# Fitting a nanobody to the helices of a DUF465 protein

How does a binder grip a surface where oily and charged groups lie side by side? The site on this DUF465 domain-containing protein is mostly helical, with leucines set among arginine, lysine and glutamate. Covering a leucine is generally favorable, but burying a charge without a partner is costly.

Target sequence: MRAHHVNAETLRDRILQLESEHSGLDRLIDRMSEEPGVDDLALQRLKKRKLKLKDTIILLQLQLEPDAHG

Starting nanobody (VHH): QVQLVESGGGVVQPGRSLRLSCAASGFTFSILRMGWYRQAPGKQRELVARIDDITDKINYADSVKGRFTISRDNSKNTMYLQMNSLKPEDTAVYYCAALRLLPSGDLEMHWGQGTQVTVSS

Computed backbone of the complex, before any changes:
């Protein structure tokens, strides 16, 4: 089966990059949530971005997983 | 690893227009703000236009307000600066800049290499 052209090392590096971005977003969201007068729309948009990022990580992790039978 | 690549600079006559482009790649989920700065010979770098990547709020320097328009193409991670009614005093190197959110939660400015705009009569 020659279906994969994407190097597993490259995929792991991309996942690590995205996880670092998720960590930064998580911290920013926490900090903003505690501030008086927070822009609720900005906070909501940041949370949506964090969710999209998490979905992207999950999709890449699925590509990295070995075939369950192989 | 944030890469910012500017294009669209050149030499034009006063009163003419140019459109600058800035393509961003790497860590793009972490970019919170993008903008254009310029630096003329012997002067300090100054803000031209800025867009908040989260709220879409836009700010312009007084010297360009009404003549320049910043915009963004969401599908390409690309920011533009439409520069109308160009004047000799707009002559400068124009830099794309991005405010990046680090994993620590701290903020860091990233810069492109710059593109020259020359307005000469």
């Amino acid at each position: 089966m020659r279906a994969h052209h994407v190097n597993a090392e490259t995929l792991r590096d991309r996942i690590l990059q995205l996880e670092s971005e998720h960590s930064g977003l998580d911290r920013l969201i926490d900090r903003m949530s505690e501030e008086p007068g927070v822009d609720d729309l900005a906070l909501q948009r940041l949370k949506k971005r964090k969710l999209k990022l998490k979905d992207t990580i999950i999709l890449l992790q699925l590509q990295l997983e070995p075939d369950a039978h192989g | 690893q944030v890469q910012l690549v500017e294009s669209g600079g050149g030499v034009v006559q006063p009163g003419r227009s140019l459109r600058l482009s800035c393509a961003a790649s790497g860590f793009t989920f972490s970019i919170l703000r993008m903008g254009w700065y310029r630096q003329a010979p012997g002067k300090q770098r100054e803000l031209v236009a800025r867009i908040d990547d989260i709220t879409d709020k836009i700010n312009y320097a007084d010297s360009v307000k009404g003549r320049f328009t910043i915009s963004r193409d969401n599908s390409k991670n690309t920011m533009y600066l439409q520069m109308n009614s160009l004047k000799p005093e707009d002559t400068a190197v124009y830099y794309c800049a991005a405010l990046r959110l680090l994993p620590s939660g701290d903020l860091e400015m990233h810069w492109g290499q710059g593109t020259q705009v020359t307005v000469s009569s």

All structures and binding outcomes here come from computed models of the complex, not from measurement. Residues are numbered sequentially along each chain, without an antibody scheme. Each mutant is made from, and compared with, the best nanobody so far, called the template.

## Ile31Gln and Ser104Tyr

What happens when the binder's Ile31, which makes a backbone hydrogen bond from CDR1 to target Arg49, becomes glutamine, and Ser104, which grazes target Arg27 from CDR3, becomes tyrosine? The pair is expected to hurt. No reliable complex emerges, so the contacts cannot tell us whether the added polarity or the added bulk is responsible.

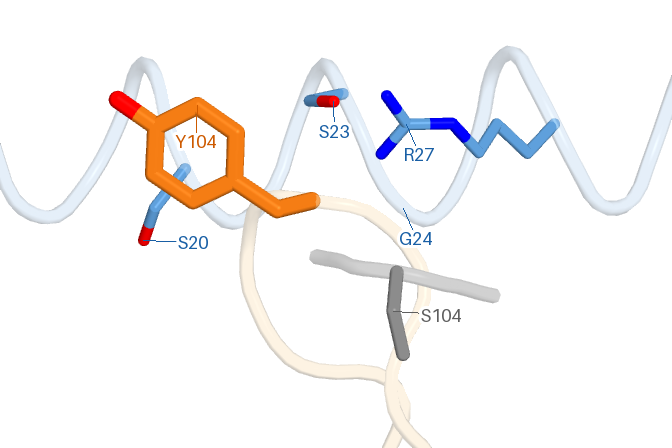
Ser104Tyr laid onto the template's pose, with the old side chain gray, the new one orange, and target Ser20, Ser23, Gly24 and Arg27 blue. Dashes in these pictures mark polar contacts in a single prediction; some don't hold up in repeat predictions, and the text doesn't count them.

## Phe27Lys, Phe29Val and Ile54Tyr

In CDR1, Phe27 rests on target Gln17 and Glu21, and Phe29 sits among target Leu18, Glu21, Arg49, Lys52 and Leu53. In CDR2, Ile54 covers target Ala42 and Leu46. How do lysine, valine and tyrosine, respectively, fare in their places?

The mutant underperforms in silico and has no dependable placement. Three nonpolar contacts change together, and any of them may contribute.

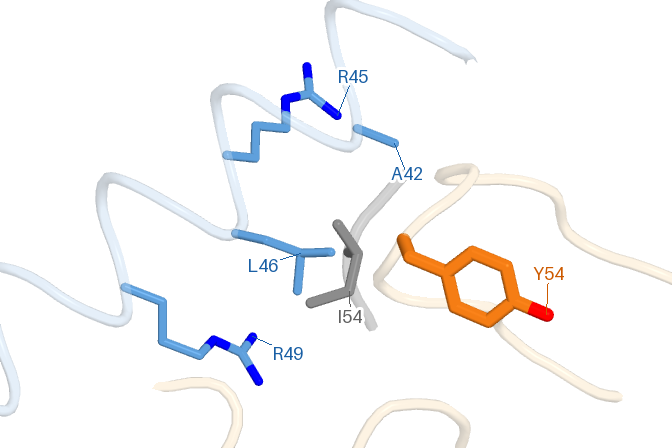
Ile54Tyr overlaid on the template's pose beside target Ala42, Arg45, Leu46 and Arg49.

## Ser30Arg and Leu101Tyr

The binder's Ser30 touches target Glu21 and shares a backbone hydrogen bond with it, while Leu101 in CDR3 lies against target Gly24, Leu25 and Leu28. What do arginine at 30 and tyrosine at 101 bring? They are predicted to weaken binding, leaving the pose uncertain. Arginine could in principle pair with the glutamate, but tyrosine may be too large for a close approach to the helix.

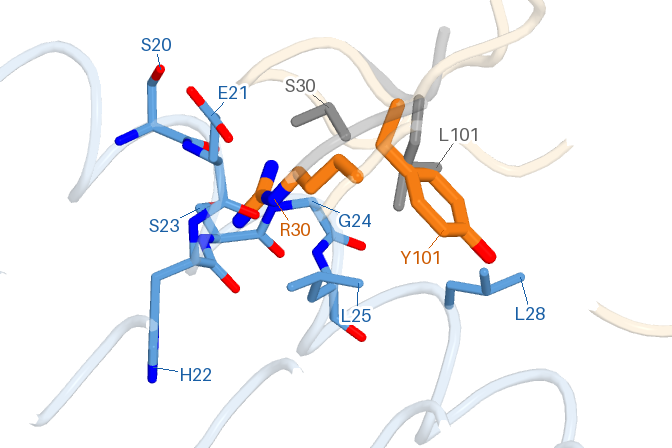
Leu101Tyr and Ser30Arg on the template's pose, near target Glu21, Gly24, Leu25 and Leu28.

## Phe29Arg and Ile31Gln

Suppose the binder's Phe29, lodged between target leucines and basic side chains, becomes arginine, and its Ile31, bonded to target Arg49, becomes glutamine. Which way does the prediction move? These edits are expected to hurt, and no trustworthy pose results. Repulsion from target Arg49 and Lys52 is plausible, though the glutamine may share the blame.

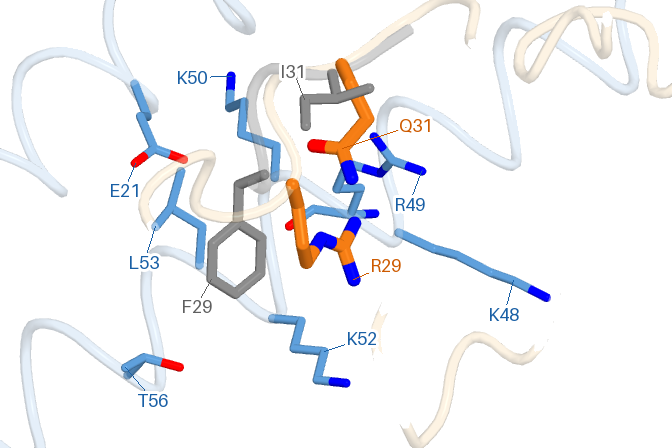
Phe29Arg and Ile31Gln on the template's pose, near target Glu21, Arg49, Lys52 and Leu53.

## Thr55Ile and Leu102Gln

Thr55 in CDR2 touches target Ala42 and has a backbone hydrogen bond with target Arg45, while Leu102 in CDR3 only brushes target Gly24. What if the first turns nonpolar, as isoleucine, and the second polar, as glutamine? The exchange is predicted to weaken binding. With no reliable pose to inspect, the cause stays open.

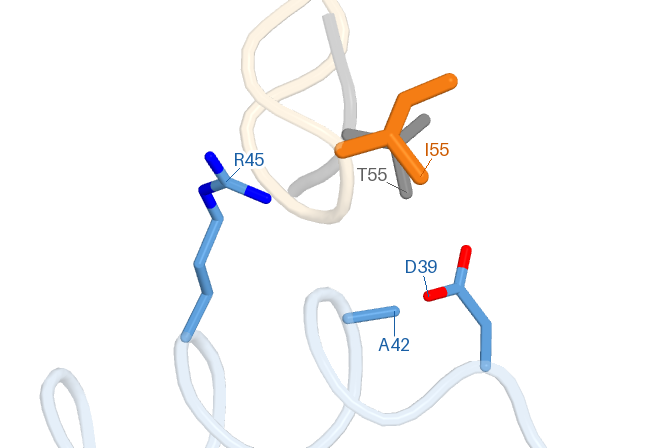
Thr55Ile beside target Asp39, Ala42 and Arg45.

## Phe27Tyr, Ser30Arg and Ile54Thr

The binder's Phe27 and Ser30 both meet target Glu21, and its Ile54 covers target Ala42 and Leu46. What follows from tyrosine, arginine and threonine at those positions? This combination underperforms in silico, with its placement unresolved. Threonine may cover the nonpolar patch less well than isoleucine, but its effect cannot be separated from the others.

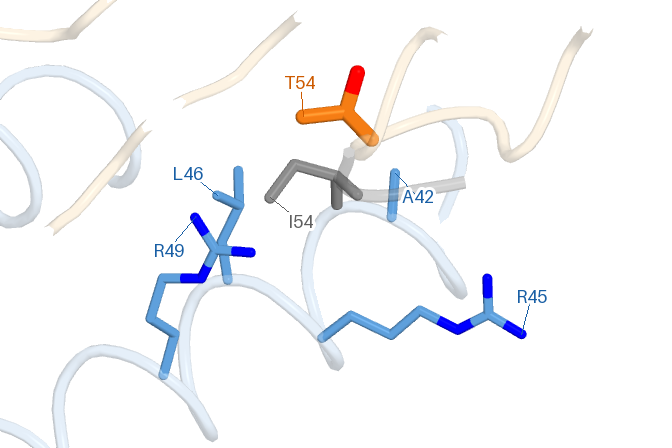
Ile54Thr laid onto the template's pose, with target Ala42, Arg45, Leu46 and Arg49.

## Thr28Phe, Leu101Ile and Ser104Val

The binder's Thr28 scarcely reaches target Glu21 and Arg49, its Leu101 lies on target Gly24, Leu25 and Leu28, and its Ser104 grazes target Arg27. How do phenylalanine, isoleucine and valine compare?

Together they are expected to help, and this mutant becomes the template. Phe28 makes a backbone hydrogen bond with target Glu21, Ile101 keeps leucine's partners, and Val104 stays peripheral, while binder Phe27 loses its contact with target Gln17. A reseated CDR1 could explain the gain, but no single edit can claim it.

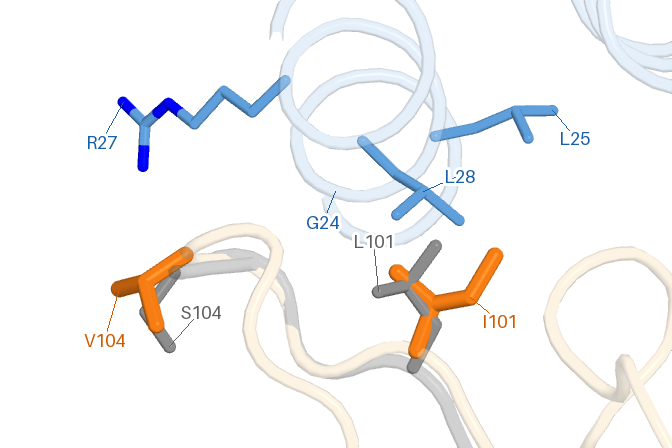
Leu101Ile and Ser104Val beside target Gly24, Leu25, Arg27 and Leu28.

## Asp56Leu and Ile101Val

Asp56 in CDR2 forms a salt bridge with target Arg45, and binder Ile101 covers target Gly24, Leu25 and Leu28. What comes of trading the acid for leucine and shortening the isoleucine to valine?

The pair is predicted to strengthen binding, so both edits enter the template. Leu56 now lies against target Arg45, Val101 holds the same patch, and binder Phe27 regains target Gln17. An exposed salt bridge is often worth little because water competes for both charges, so covering arginine's hydrocarbon stem may serve as well. The gain could equally come from valine's fit.

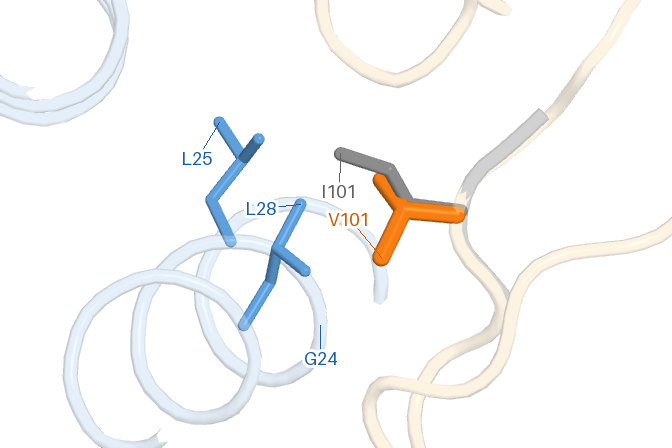
Ile101Val against target Gly24, Leu25 and Leu28.

## Gly26Ala, Phe29Ser and Asp53Asn

The binder's Gly26 skims target Gln17 and Glu21. Its Phe29 contacts target Leu18, Arg49, Lys52 and Leu53, and its Asp53 forms a salt bridge with that same arginine. What do alanine, serine and asparagine do here?

They are expected to hurt badly, and the models settle on no clear complex. Removing both a ring and a countercharge from around target Arg49 is a likely cause.

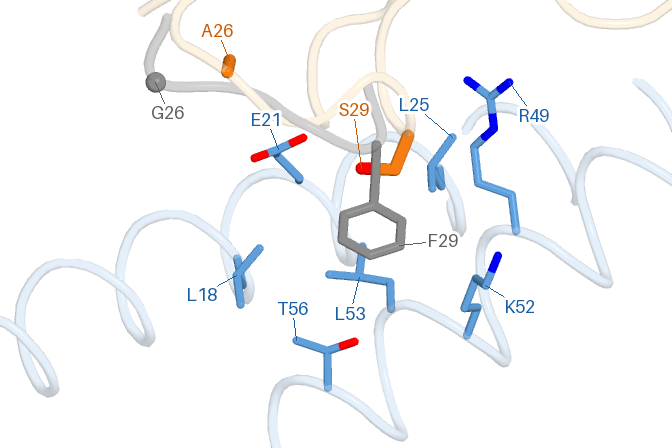
Phe29Ser and Gly26Ala on the template's pose, near target Leu18, Glu21, Arg49 and Leu53.

## Phe29Trp and Val101Phe

Binder Phe29 meets target Leu18 and Leu53, and binder Val101 meets target Gly24, Leu25 and Leu28. How do these patches respond to the larger tryptophan and phenylalanine? The mutant underperforms in silico by a wide margin and lacks a convincing pose. Both replacements are hydrophobic, which suggests that size or shape is limiting at one or both sites.

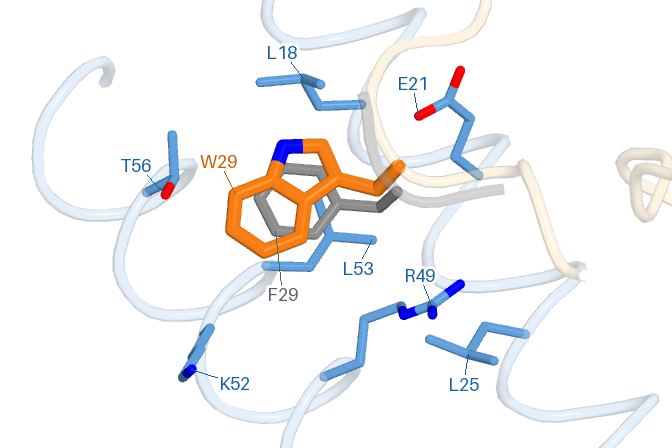
Phe29Trp among target Leu18, Leu25, Arg49, Lys52 and Leu53.

## Phe27Trp, Leu32Glu and Pro103Tyr

Binder Phe27 rests on target Gln17 and Glu21, and binder Leu32 lightly touches target Leu25, Leu28, Leu46 and Arg49. Pro103 in CDR3 has backbone hydrogen bonds with target Ser23 and Gly24. What if they become tryptophan, glutamate and tyrosine?

Binding is predicted to weaken greatly, with no secure placement. A charge beside three leucines could be costly, and losing proline could loosen CDR3.

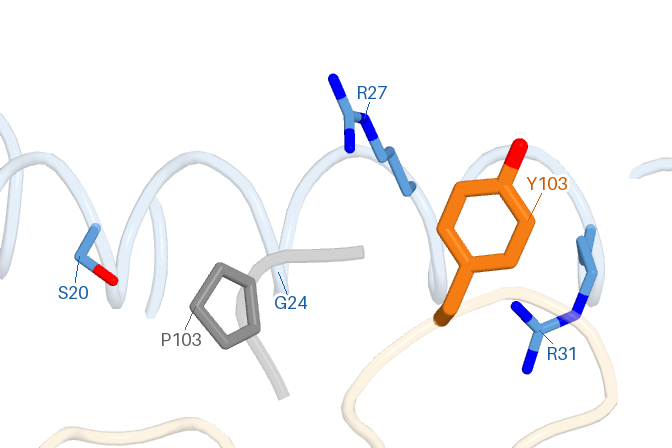
Pro103Tyr overlaid on the template's pose with target Ser20, Gly24, Arg27 and Arg31.

## Phe29Lys, Ile54Tyr and Pro103Ser

Consider one edit in each binder loop: lysine for Phe29 by target Leu18 and Leu53, tyrosine for Ile54 on target Ala42 and Leu46, and serine for Pro103 by target Ser23 and Gly24. Where does this mutant land? It underperforms heavily in silico. No pose is reliable, perhaps because all three loops are disturbed at once.

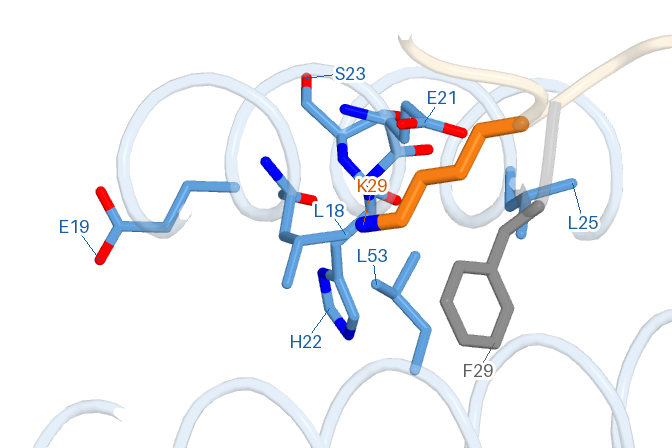
Phe29Lys laid onto the template's pose near target Leu18, Glu21, Leu25 and Leu53.

## Ile31Asn and Val104Leu

Binder Ile31 has a backbone hydrogen bond with target Arg49, and binder Val104 just reaches target Arg27. What is the effect of asparagine and leucine?

Predicted binding is about unchanged, and the template stays. Asn31 keeps the bond and Leu104 remains marginal, so neither side chain seems to contribute much directly. Elsewhere, binder Pro103 gains contact with target Ser20, binder Phe27 leaves target Gln17 and Glu21, and binder Asp106 loses its salt bridge with target Arg31.

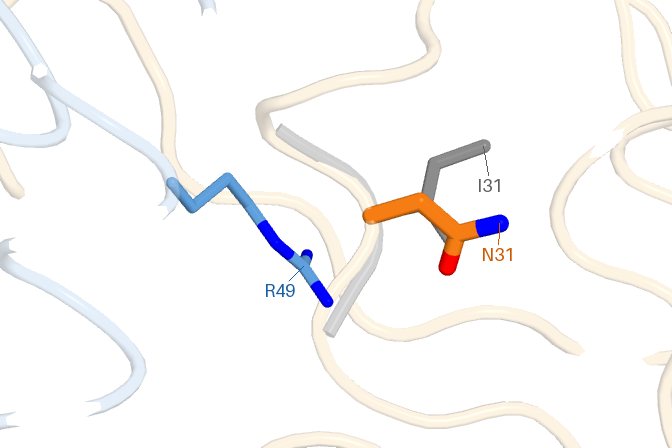
Ile31Asn beside target Arg49.

## Ile31Tyr and Leu107Met

What about tyrosine for the binder's Ile31, with its backbone link to target Arg49, together with methionine for Leu107, which brushes target Leu28 from CDR3? The pair is expected to hurt severely. Yet Tyr31 keeps the hydrogen bond and Met107 settles more fully onto target Leu28. These contacts do not explain the result.

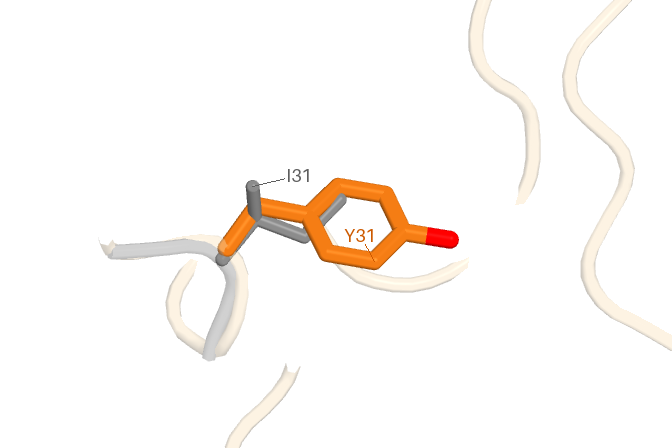
Ile31Tyr, with no target residue near enough to be drawn.

## Arg100Lys and Val104Ser

In CDR3, Arg100 has no lasting contact with the target, and Val104 grazes target Arg27. What happens with lysine at 100 and the original serine back at 104?

The edits are predicted to strengthen binding, and both pass into the template. Lys100 still has no steady partner and Ser104 remains at the fringe. An effect on loop shape or solvation is conceivable, but their contacts offer no explanation.

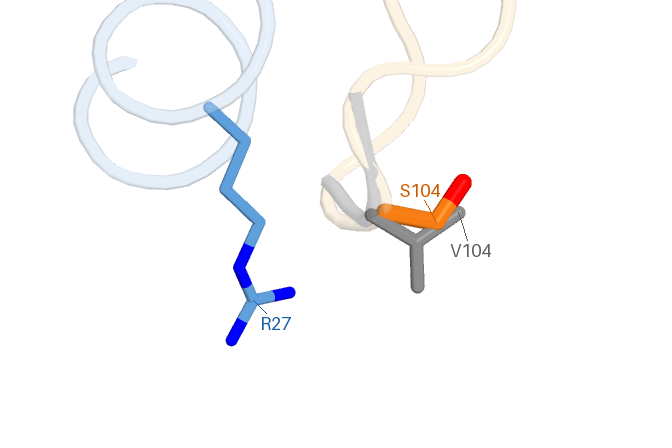
Val104Ser beside target Arg27.

## Phe29Asn and Gly105Ile

Binder Phe29 now touches target Leu18, Arg49, Lys52, Leu53 and Thr56, while Gly105 in CDR3 has a backbone hydrogen bond with target Arg31. How do asparagine and isoleucine serve instead?

They are expected to hurt a great deal, and the binder's position becomes uncertain. A small amide probably cannot replace the ring's packing, and isoleucine may resist a backbone shape that glycine allows.

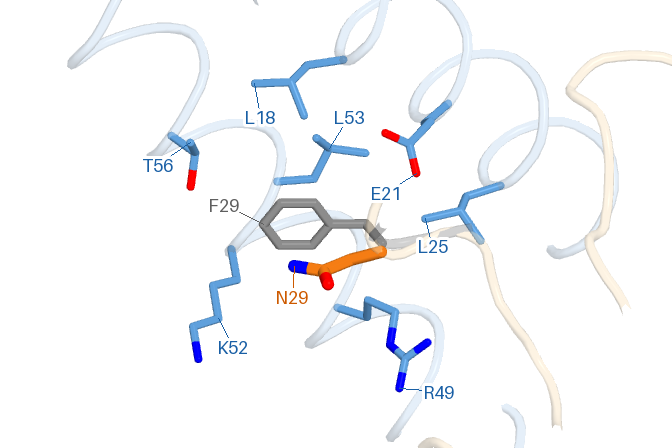
Phe29Asn on the template's pose among target Leu18, Arg49, Lys52, Leu53 and Thr56.

## Phe28Leu and Phe29Lys

Binder Phe28 lies on target Gln17 and Glu21, next to Phe29 in its pocket of target leucines and basic residues. What if these rings give way to leucine and lysine?

The mutant underperforms sharply in silico. Binder Leu28 has only a backbone hydrogen bond with target Glu21, and binder Ser30 loses a hydrogen bond to that glutamate. Lys29 keeps the backbone bonds with target Glu21 and Arg49, but packs against just Glu21 and Leu53 of the target. Backbone bonding apparently cannot make up for the lost aromatic packing.

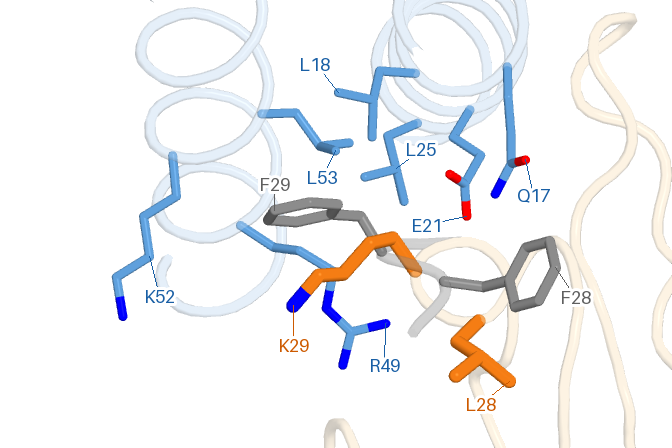
Phe29Lys and Phe28Leu near target Gln17, Leu18, Glu21, Arg49 and Leu53.

## What this target wants from a binder

The best design is the template reached with Arg100Lys and Val104Ser. It differs from the start by Thr28Phe, Asp56Leu, Arg100Lys and Leu101Val, far outperforms it in silico, and has a confidently predicted interface.

Final nanobody: QVQLVESGGGVVQPGRSLRLSCAASGFFFSILRMGWYRQAPGKQRELVARIDDITLKINYADSVKGRFTISRDNSKNTMYLQMNSLKPEDTAVYYCAALKVLPSGDLEMHWGQGTQVTVSS

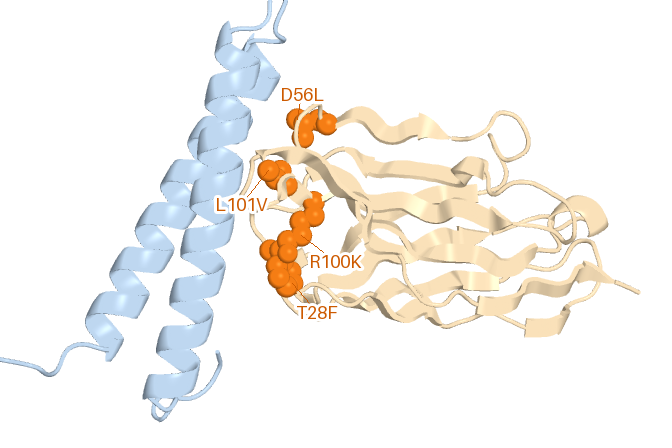
The whole final complex, with the target pale blue, the binder pale orange, and side chains that differ from the start as orange spheres.

In CDR1, the predictions favor phenylalanine at 29, set against target Leu18, Leu53 and Thr56 and alongside Arg49 and Lys52. Every mutant that replaces it underperforms, although each also carries other edits. Beside it, binder Phe28 covers target Gln17 and Glu21, and binder Ser30 hydrogen-bonds to that glutamate.

In CDR2, they favor an acid at 53 to pair with target Arg49, isoleucine at 54 over target Ala42 and Leu46, and leucine at 56 along target Arg45. In CDR3, they favor a compact branched side chain at 101 against target Gly24 and Leu28. Binder Pro103 and Gly105 provide backbone hydrogen bonds with target Ser23, Arg27 and Arg31, and binder Asp106 pairs with Arg31.

The models disfavor mutants with small, polar, charged or oversized residues at binder position 29, aromatics at 101, tyrosine or threonine at 54, or replacements for Pro103 or Gly105, as well as the pairing of Tyr31 with Met107. Because edits come in groups, these preferences are inferences. Overall, the predictions favor nonpolar side chains sized to each patch, with acids and backbone groups meeting the surrounding charges.